Substitutions in a minibinder against a Mucilaginibacter protein

The target is a TonB C-terminal domain-containing protein from Mucilaginibacter.

Target sequence: MKKNNYCIKLIMMISFLALNNVPGWCIGYIKNGSQSNLQSDSDVTTGRIYRAIYNTYNNPYYWKKSLKPTFTTLKIDVSKKGSITDIRFSDSADSLFKAEFEQNIKKFRSIADQWVKSKSYKGISLLIPVYYETKYELKPTVGYDDVEFVLKFNKKAFTGNTVLLRPVTIRVLNNGNS

Starting binder sequence: MRRLELEASAEPDPDSDDPIAYASLTDQETGEVVAVLKRIRVDGDDEEERRRRALRKIVMAVLEAFSRRRRRR

The two are predicted to dock like this:
């Protein structure tokens, strides 16, 4: 049984991260270099959206403020003209989680505008599930009830024309003591 | 117009420390259902913690499965 983190654990995480297409903490993914150039501009803009969400919460500043695991859905509403009209989280996101996202909303909106244009989304809501946890989540924590509200907005199940996109998972390993 | 309803549960299994978990996502407009039922291996100090972690994992799994069906349309 290995006590130290070595290349073996890194290799196994490469397979997991590559399957989930999550850029951020891609320890092993970086080792494989520039395979990100596999698709059209629309695929690149999708990757930028996922990266922007991931990097918002893979952040020592946020980790220091919140140990609560969070499972929510980001909803991006797009008008019939192709303009983003609203960006918000479902009811399961707490105020700290939302406030962290708001600090980067202008940059996120710019990336999202390019994404919506590239994919030609119109008259639709884009739903991205987001799961966040830290290493302290291995201890008993509060937050069990948030799965009930993952797809609820203002206490109501989502209604509308939608695409439910692949979830983003953010697992933060804080090695401040190593 | 889609109306998405999520249901989920996770229960202890008398034959294993790993809970059995279930989740379904229903499009109420079309009647389309995606469901996942499986035994979930999770870490936890006690049964309730393992159940909570299994619940989150099964909900993530059903959301991912539903998203894959949309992308292939």
């Amino acid at each position: 049984m290995k006590k130290n983190n070595y290349c073996i654990k890194l290799i196994m995480m490469i397979s997991f991260l590559a399957l989930n297409n999550v850029p951020g903490w891609c320890i092993g993914y970086i080792k494989n270099g520039s395979q990100s150039n596999l698709q059209s501009d629309s695929d690149v803009t999708t990757g930028r959206i996922y990266r922007a969400i991931y990097n918002t919460y893979n952040n020592p500043y946020y980790w220091k403020k919140s140990l609560k695991p969070t499972f929510t859905t980001l909803k991006i509403d797009v008008s019939k003209k192709g303009s983003i009209t609203d960006i918000r989280f479902s009811d399961s996101a707490d105020s700290l989680f939302k406030a962290e996202f708001e600090q980067n909303i202008k940059k996120f909106r710019s990336i999202a505008d390019q994404w919506v244009k590239s994919k030609s989304y119109k008259g639709i809501s884009l739903l991205i599930p987001v799961y966040y946890e830290t290493k302290y989540e291995l201890k008993p924590t509060v937050g069990y009830d948030d799965v009930e509200f993952v797809l609820k907005f203002n206490k109501k199940a989502f209604t509308g024309n939608t695409v439910l996109l692949r979830p983003v998972t953010i697992r933060v390993l804080n090695n401040g003591n190593s | 117009m889609r109306r998405l309803e999520l249901e989920a549960s996770a229960e202890p299994d008398p034959d294993s420390d790993d809970p059995i978990a279930y989740a379904s996502l229903t499009d109420q407009e079309t009647g389309e259902v995606v469901a996942v039922l499986k035994r979930i291996r999770v870490d936890g100090d006690d049964e309730e913690e393992r159940r909570r972690r299994a619940l989150r994992k099964i909900v993530m799994a059903v959301l991912e499965a539903f998203s894959r069906r949309r992308r292939r349309r």

All structures and binding effects described here are computed, not measured.

1. What does R56V+K57R do to the starting design? Prediction: It is expected to enhance affinity greatly and becomes the working design. In the binder's helix, Val56 gives up arginine's salt bridge to target Glu137, still packs against target Phe71 and Tyr131, and adds Tyr144. A compact nonpolar side chain plausibly suits these rings. Position 57 has no steady contact either way, but the pose shifts and binder Arg53 pairs with target Glu133, so the credit cannot be assigned.

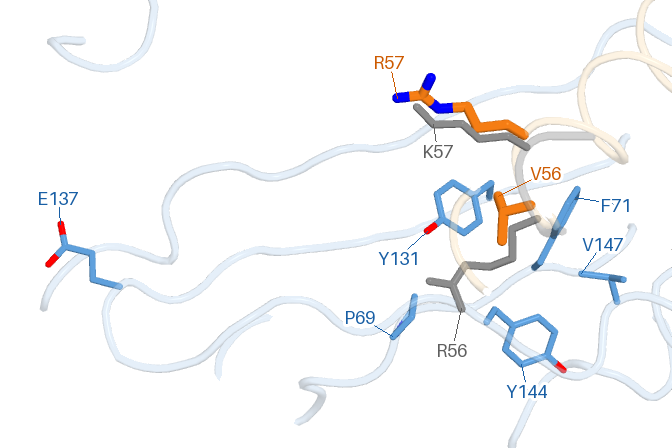
R56V+K57R, with old side chains gray, new ones orange, and target residues including Phe71, Tyr131 and Tyr144 blue. These views use one predicted model apiece and draw its polar contacts as dashes; the description keeps to bonds found in a majority of the models.

2. How does R3K+A8F+S67A fare? Prediction: It underperforms badly in silico, with no reliable pose. Binder Arg3 and Ala8 only graze the target, while Ser67 rests against target Leu165. Phenylalanine may be too bulky beside target Val147, but these light contacts explain little.

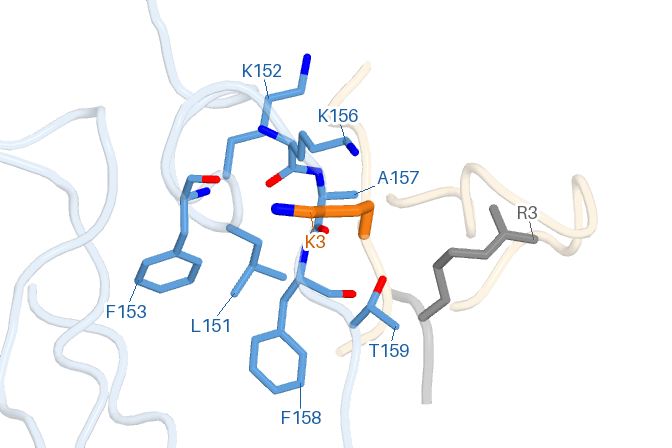
R3K overlaid on the earlier pose, near target Phe158 and Thr159.

3. What about S67A+R70Q? Prediction: It is computed to be about neutral and is not kept. Late in the binder's helix, Ala67 touches target Leu165 and Arg166, and Gln70 hydrogen-bonds to the backbone of target Leu164. The added contacts bring no clear benefit, though the result suggests that S67A alone does not explain mutant 2.

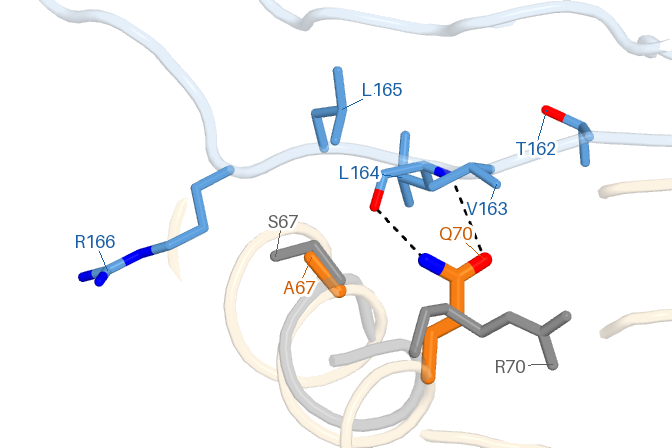
S67A+R70Q beside target Leu164, Leu165 and Arg166.

4. What follows from R2M+L63T+E64Q? Prediction: A large predicted loss, and the binder cannot be placed with confidence. In the working design, Leu63 lies against target Phe71 and Pro129, Glu64 pairs with target Arg166, and the Arg2 backbone bonds to target Gly160. Threonine offers less nonpolar surface and glutamine has no charge, so either could contribute.

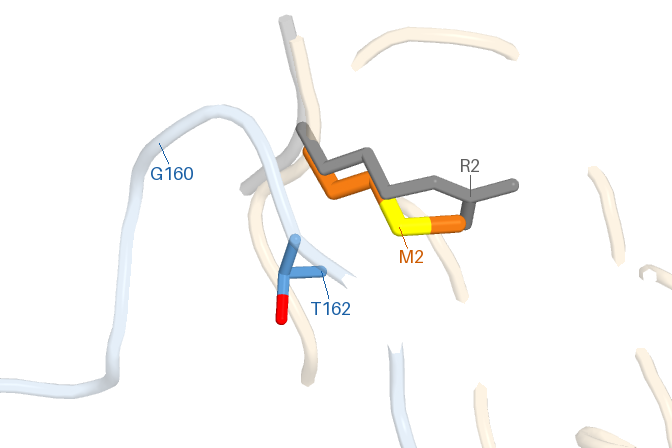
R2M near target Gly160 and Thr162.

5. How does L4V+E49Q+R52M compare? Prediction: It is far inferior by the score, and its pose is uncertain. Binder Leu4, on the first strand, normally meets target Phe158 through packing and a backbone hydrogen bond; the shorter valine may support this less well. Binder Glu49 is peripheral, but Arg52 lies along target Val142, Gly143 and Asp145, so its replacement may also matter.

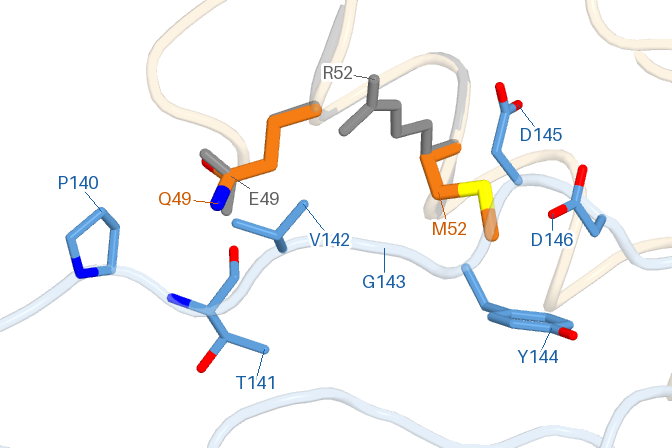
E49Q+R52M overlaid on the earlier pose, near target Val142, Gly143 and Asp145.

6. What is the effect of R2S+M60L+R71E? Prediction: It outperforms the working design in silico and replaces it. Binder Glu71 turns a like-charge encounter with target Arg166 into a salt bridge. Leu60 keeps methionine's contacts with target Phe71, Tyr131 and Pro167, and Ser2 retains the backbone bond to target Gly160. The pose shifts, giving binder Met1 and Ser67 new hydrogen bonds. Charge matching is an appealing explanation, though it is not tested alone.

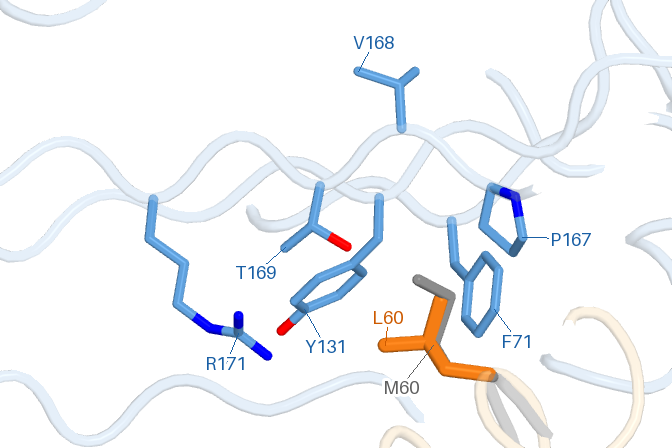
M60L among target Phe71, Tyr131 and Pro167.

7. What happens with L4F+L60K+E64Y? Prediction: It is computed to be highly unfavorable, and no dependable pose emerges. Lysine brings a charge to where binder Leu60 covers target Phe71, Tyr131 and Pro167, which is probably costly. The mutant also removes the acid that pairs with target Arg166 and enlarges the side chain beside target Phe158.

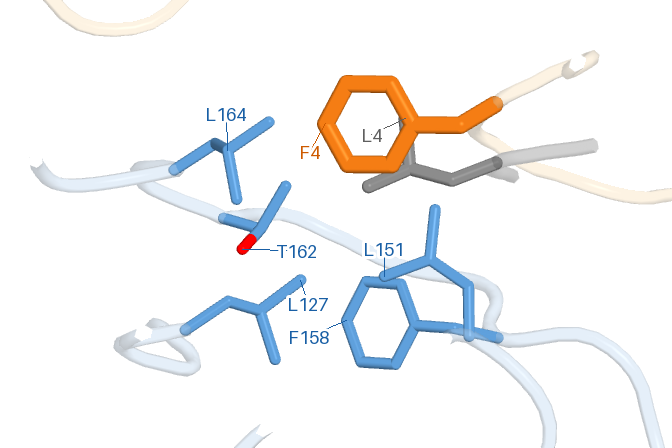
L4F near target Leu151, Phe158 and Leu164.

8. Where does S2L+L6W+V56W lead? Prediction: It is expected to reduce affinity sharply, leaving the pose unresolved. Binder Leu6 ordinarily sits against target Val150, and Val56 against target Phe71 and Tyr131. Two tryptophans may overfill these spaces. Binder Ser2 bonds through its backbone, making its replacement a less obvious cause.

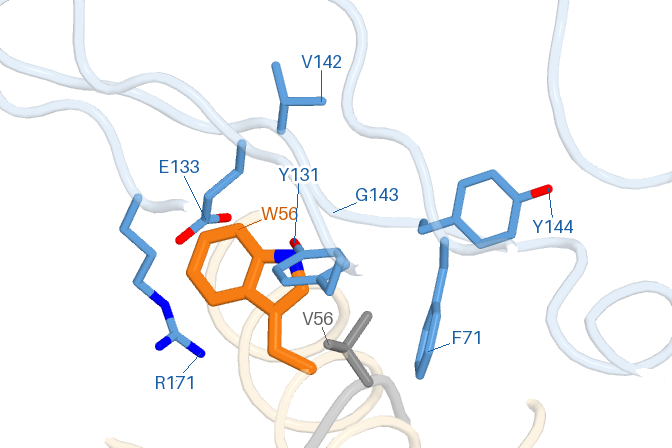
V56W overlaid on the earlier pose, near target Phe71 and Tyr131.

9. What comes of D45G+E48H+E49W? Prediction: A large predicted loss, without a trustworthy pose. Binder Asp45, in a loop, forms a salt bridge with target Lys139 that glycine cannot make. Binder Glu48 and Glu49 have little or no target contact, so changing them may instead disturb the start of the helix or the overall charge.

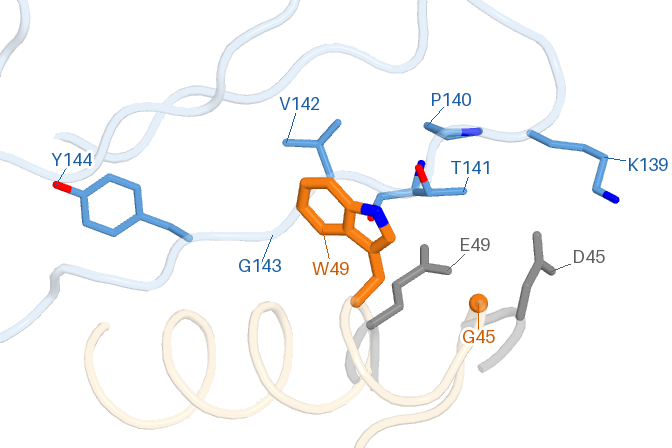
D45G+E49W overlaid on the earlier pose, near target Lys139 and Thr141.

10. How does S2H+R53M+V56Y perform? Prediction: It underperforms heavily in silico and finds no convincing pose. Methionine cannot reproduce the salt bridge from binder Arg53 to target Glu133. Tyrosine at 56, like tryptophan before it, may crowd target Phe71 and Tyr131, although neither ring is tested alone.

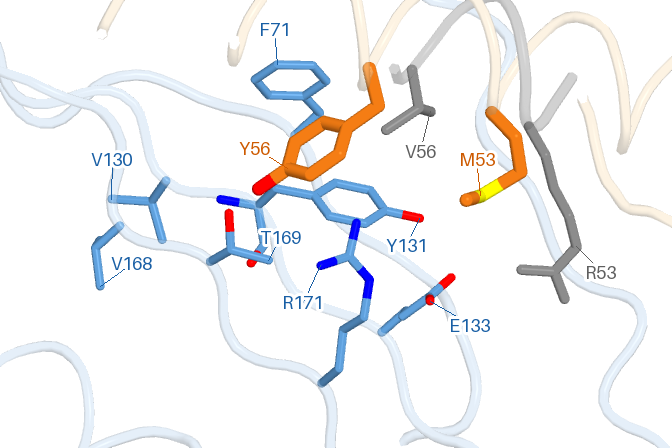
R53M+V56Y overlaid on the earlier pose, near target Phe71, Tyr131 and Glu133.

11. What does M1V+R3S+L63V change? Prediction: By the score it is far inferior, and it docks differently. Binder Val1 loses methionine's contacts with target Gly160 and Asn161, and Ser3 holds no steady contact. Val63 keeps target Phe71 but trades Pro129 for Tyr131 and Pro167, suggesting that the helix has left its former seat.

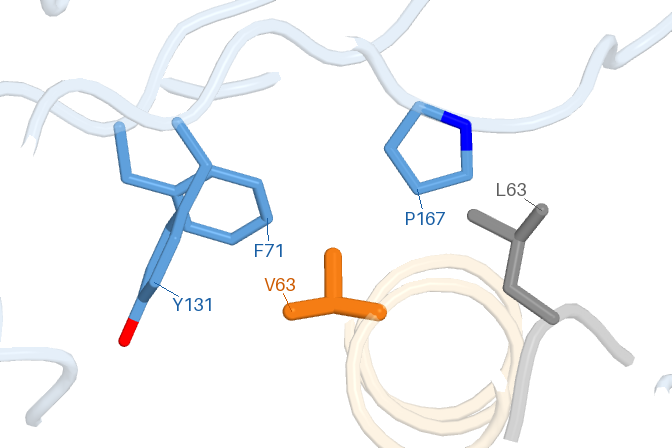
L63V with target Phe71, Tyr131 and Pro167.

12. And L55Q+L60A? Prediction: The pair is computed to be strongly unfavorable. Binder Ala60 reaches only target Phe71, losing Tyr131 and Pro167 as the pose shifts. Gln55 still touches target Val147 but sets a polar side chain against a nonpolar one. Both substitutions plausibly weaken the helix's hydrophobic face.

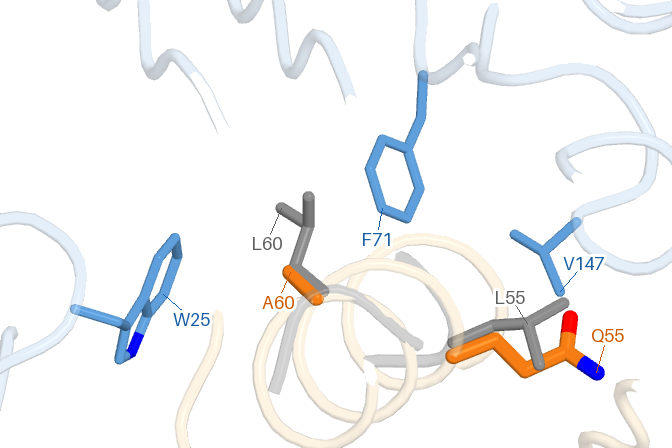
L55Q+L60A with target Trp25, Phe71 and Val147.

13. How does S2D+R3L+L63I turn out? Prediction: A large predicted loss. Binder Asp2 adds hydrogen bonds to target Thr159 and Thr162, and Leu3 meets target Ala157. However, Ile63 leaves target Phe71 for Leu164 and Pro167 while keeping Pro129, and binder Ser67 loses its bond to target Arg166. Extra contacts at the edge apparently cannot offset altered packing in the middle.

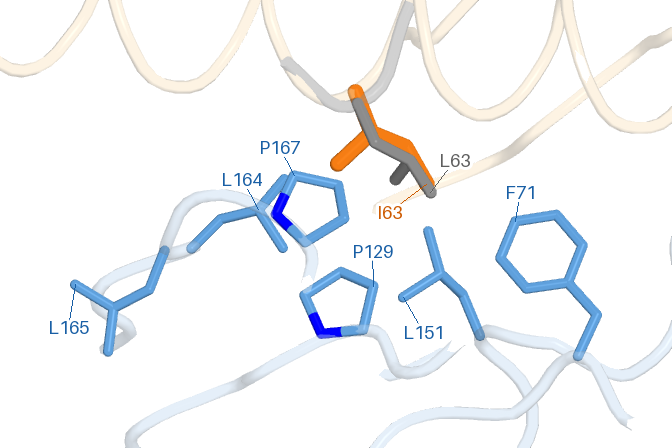
L63I near target Phe71, Pro129, Leu164 and Pro167.

14. What results from L4M+R53E+E71Y? Prediction: It is expected to reduce affinity greatly. Two salt bridges vanish: binder Glu53 now faces the like charge of target Glu133, and Tyr71 lets go of target Arg166. Met4 merely brushes target Phe158, without the backbone bond, and binder Met1 and Ser67 lose hydrogen bonds too. Any of these losses could contribute.

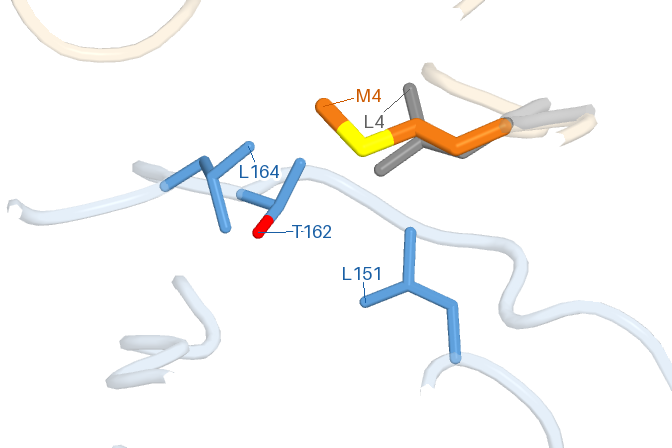
L4M near target Leu151, Thr162 and Leu164.

15. Where does S2R+R53K+L60V stand? Prediction: It underperforms by a wide margin in silico. Binder Lys53 keeps the positive charge but not the bridge to target Glu133, perhaps lacking arginine's reach. The shorter Val60 loses target Tyr131. Arg2 preserves the backbone bond to target Gly160, but neighbouring binder Met1 loses its contacts as the pose shifts.

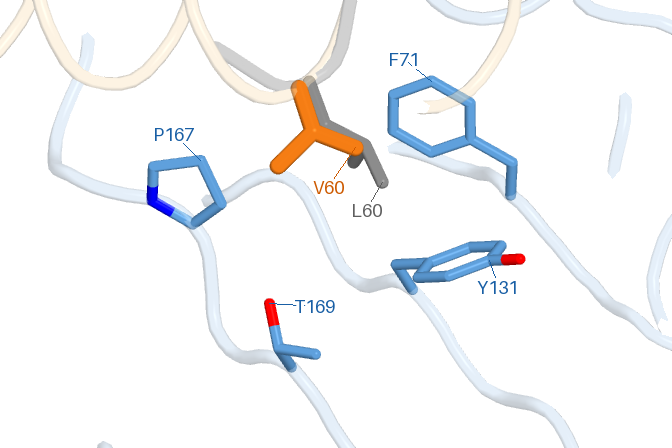
L60V with target Phe71, Tyr131 and Pro167.

16. What about M1S+R3S+F66V? Prediction: It is far inferior by the score, with no well-defined pose. In the working design, Met1 rests on target Gly160 and Phe66 on target Leu164, while Arg3 hardly engages. Smaller side chains may strip packing from both the terminus and the helix.

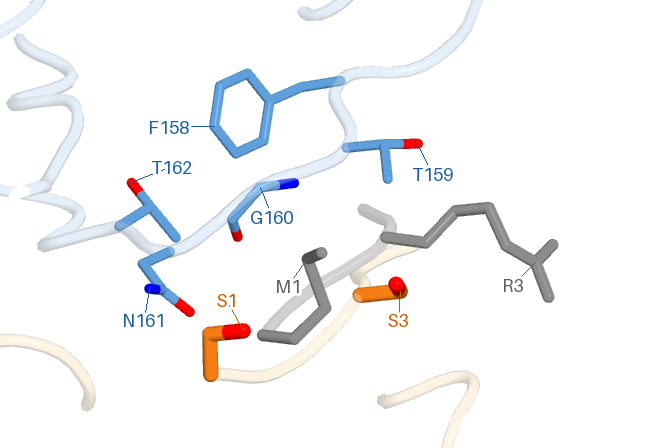
M1S+R3S overlaid on the earlier pose, near target Thr159, Gly160 and Asn161.

17. How does L4H+L63H+E64I fare? Prediction: It is computed to be very unfavorable, and its placement is unreliable. Polar histidines replace the leucines that meet target Phe158, Phe71 and Pro129, probably a poor match for those nonpolar surfaces. Isoleucine also cannot form binder Glu64's salt bridge with target Arg166.

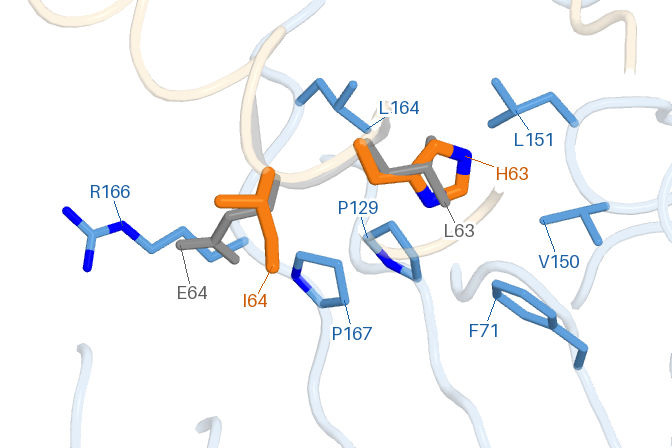
L63H+E64I overlaid on the earlier pose, near target Phe71, Pro129 and Arg166.

18. What does R52N+S67A+R70Q do? Prediction: A predicted gain, and it becomes the working design. Where arginine touched target Gly143, binder Asn52 also packs against target Thr141 and Val142, its short amide hydrogen-bonding to Thr141. Ala67 gives up serine's bonds to the backbone of target Leu164 and Arg166, but Gln70 supplies one to Leu164. The shifted pose brings binder Ser9, Tyr22 and Leu37 against target Tyr144, Leu10 and Ile14 respectively, while binder Glu64 loses its salt bridge. The neutral mutant 3 hints that Asn52 matters, but its background differs.

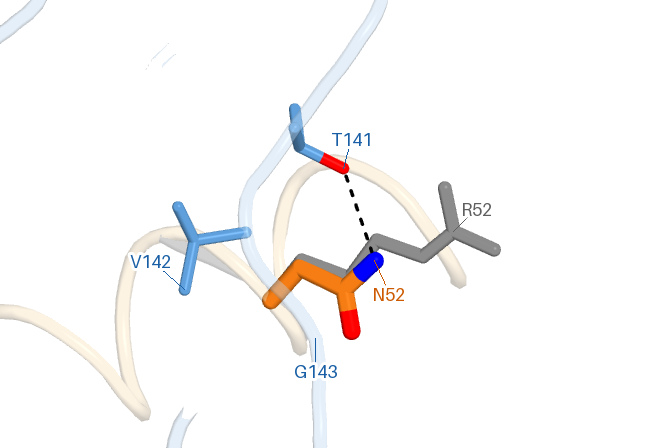
R52N beside target Thr141, Val142 and Gly143.

Mutant 18 is the best design overall and is computed to be far superior to the start. It carries R2S+R52N+R56V+K57R+M60L+S67A+R70Q+R71E.

Final binder sequence: MSRLELEASAEPDPDSDDPIAYASLTDQETGEVVAVLKRIRVDGDDEEERRNRALVRIVLAVLEAFARRQERR

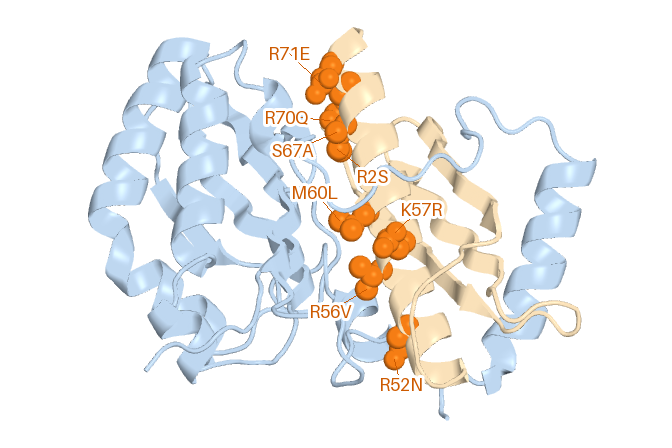
The final complex, with the target pale blue, the binder pale orange and side chains that differ from the start as orange spheres.

The predictions favor a helix with a nonpolar face, where Val56, Val59, Leu60 and Leu63 cover target Phe71 and nearby Pro129, Tyr131 and Pro167. Leu55 on target Val147 and Phe66 on target Leu164 extend that face. Around it, they favor Arg53 opposite target Glu133, Glu71 opposite target Arg166, and amides at 52 and 70 that bond to target Thr141 and Leu164. At the binder's amino terminus, Met1, Ser2 and Leu4 use their backbones to hold target Asn161, Gly160 and Phe158.

The predictions disfavor mutants with large rings at binder position 56, small or charged residues at 60, branching close to the backbone or polarity at 63, or replacements for Leu4 and Arg53. Because these substitutions all come in combinations, each single-position preference remains an inference.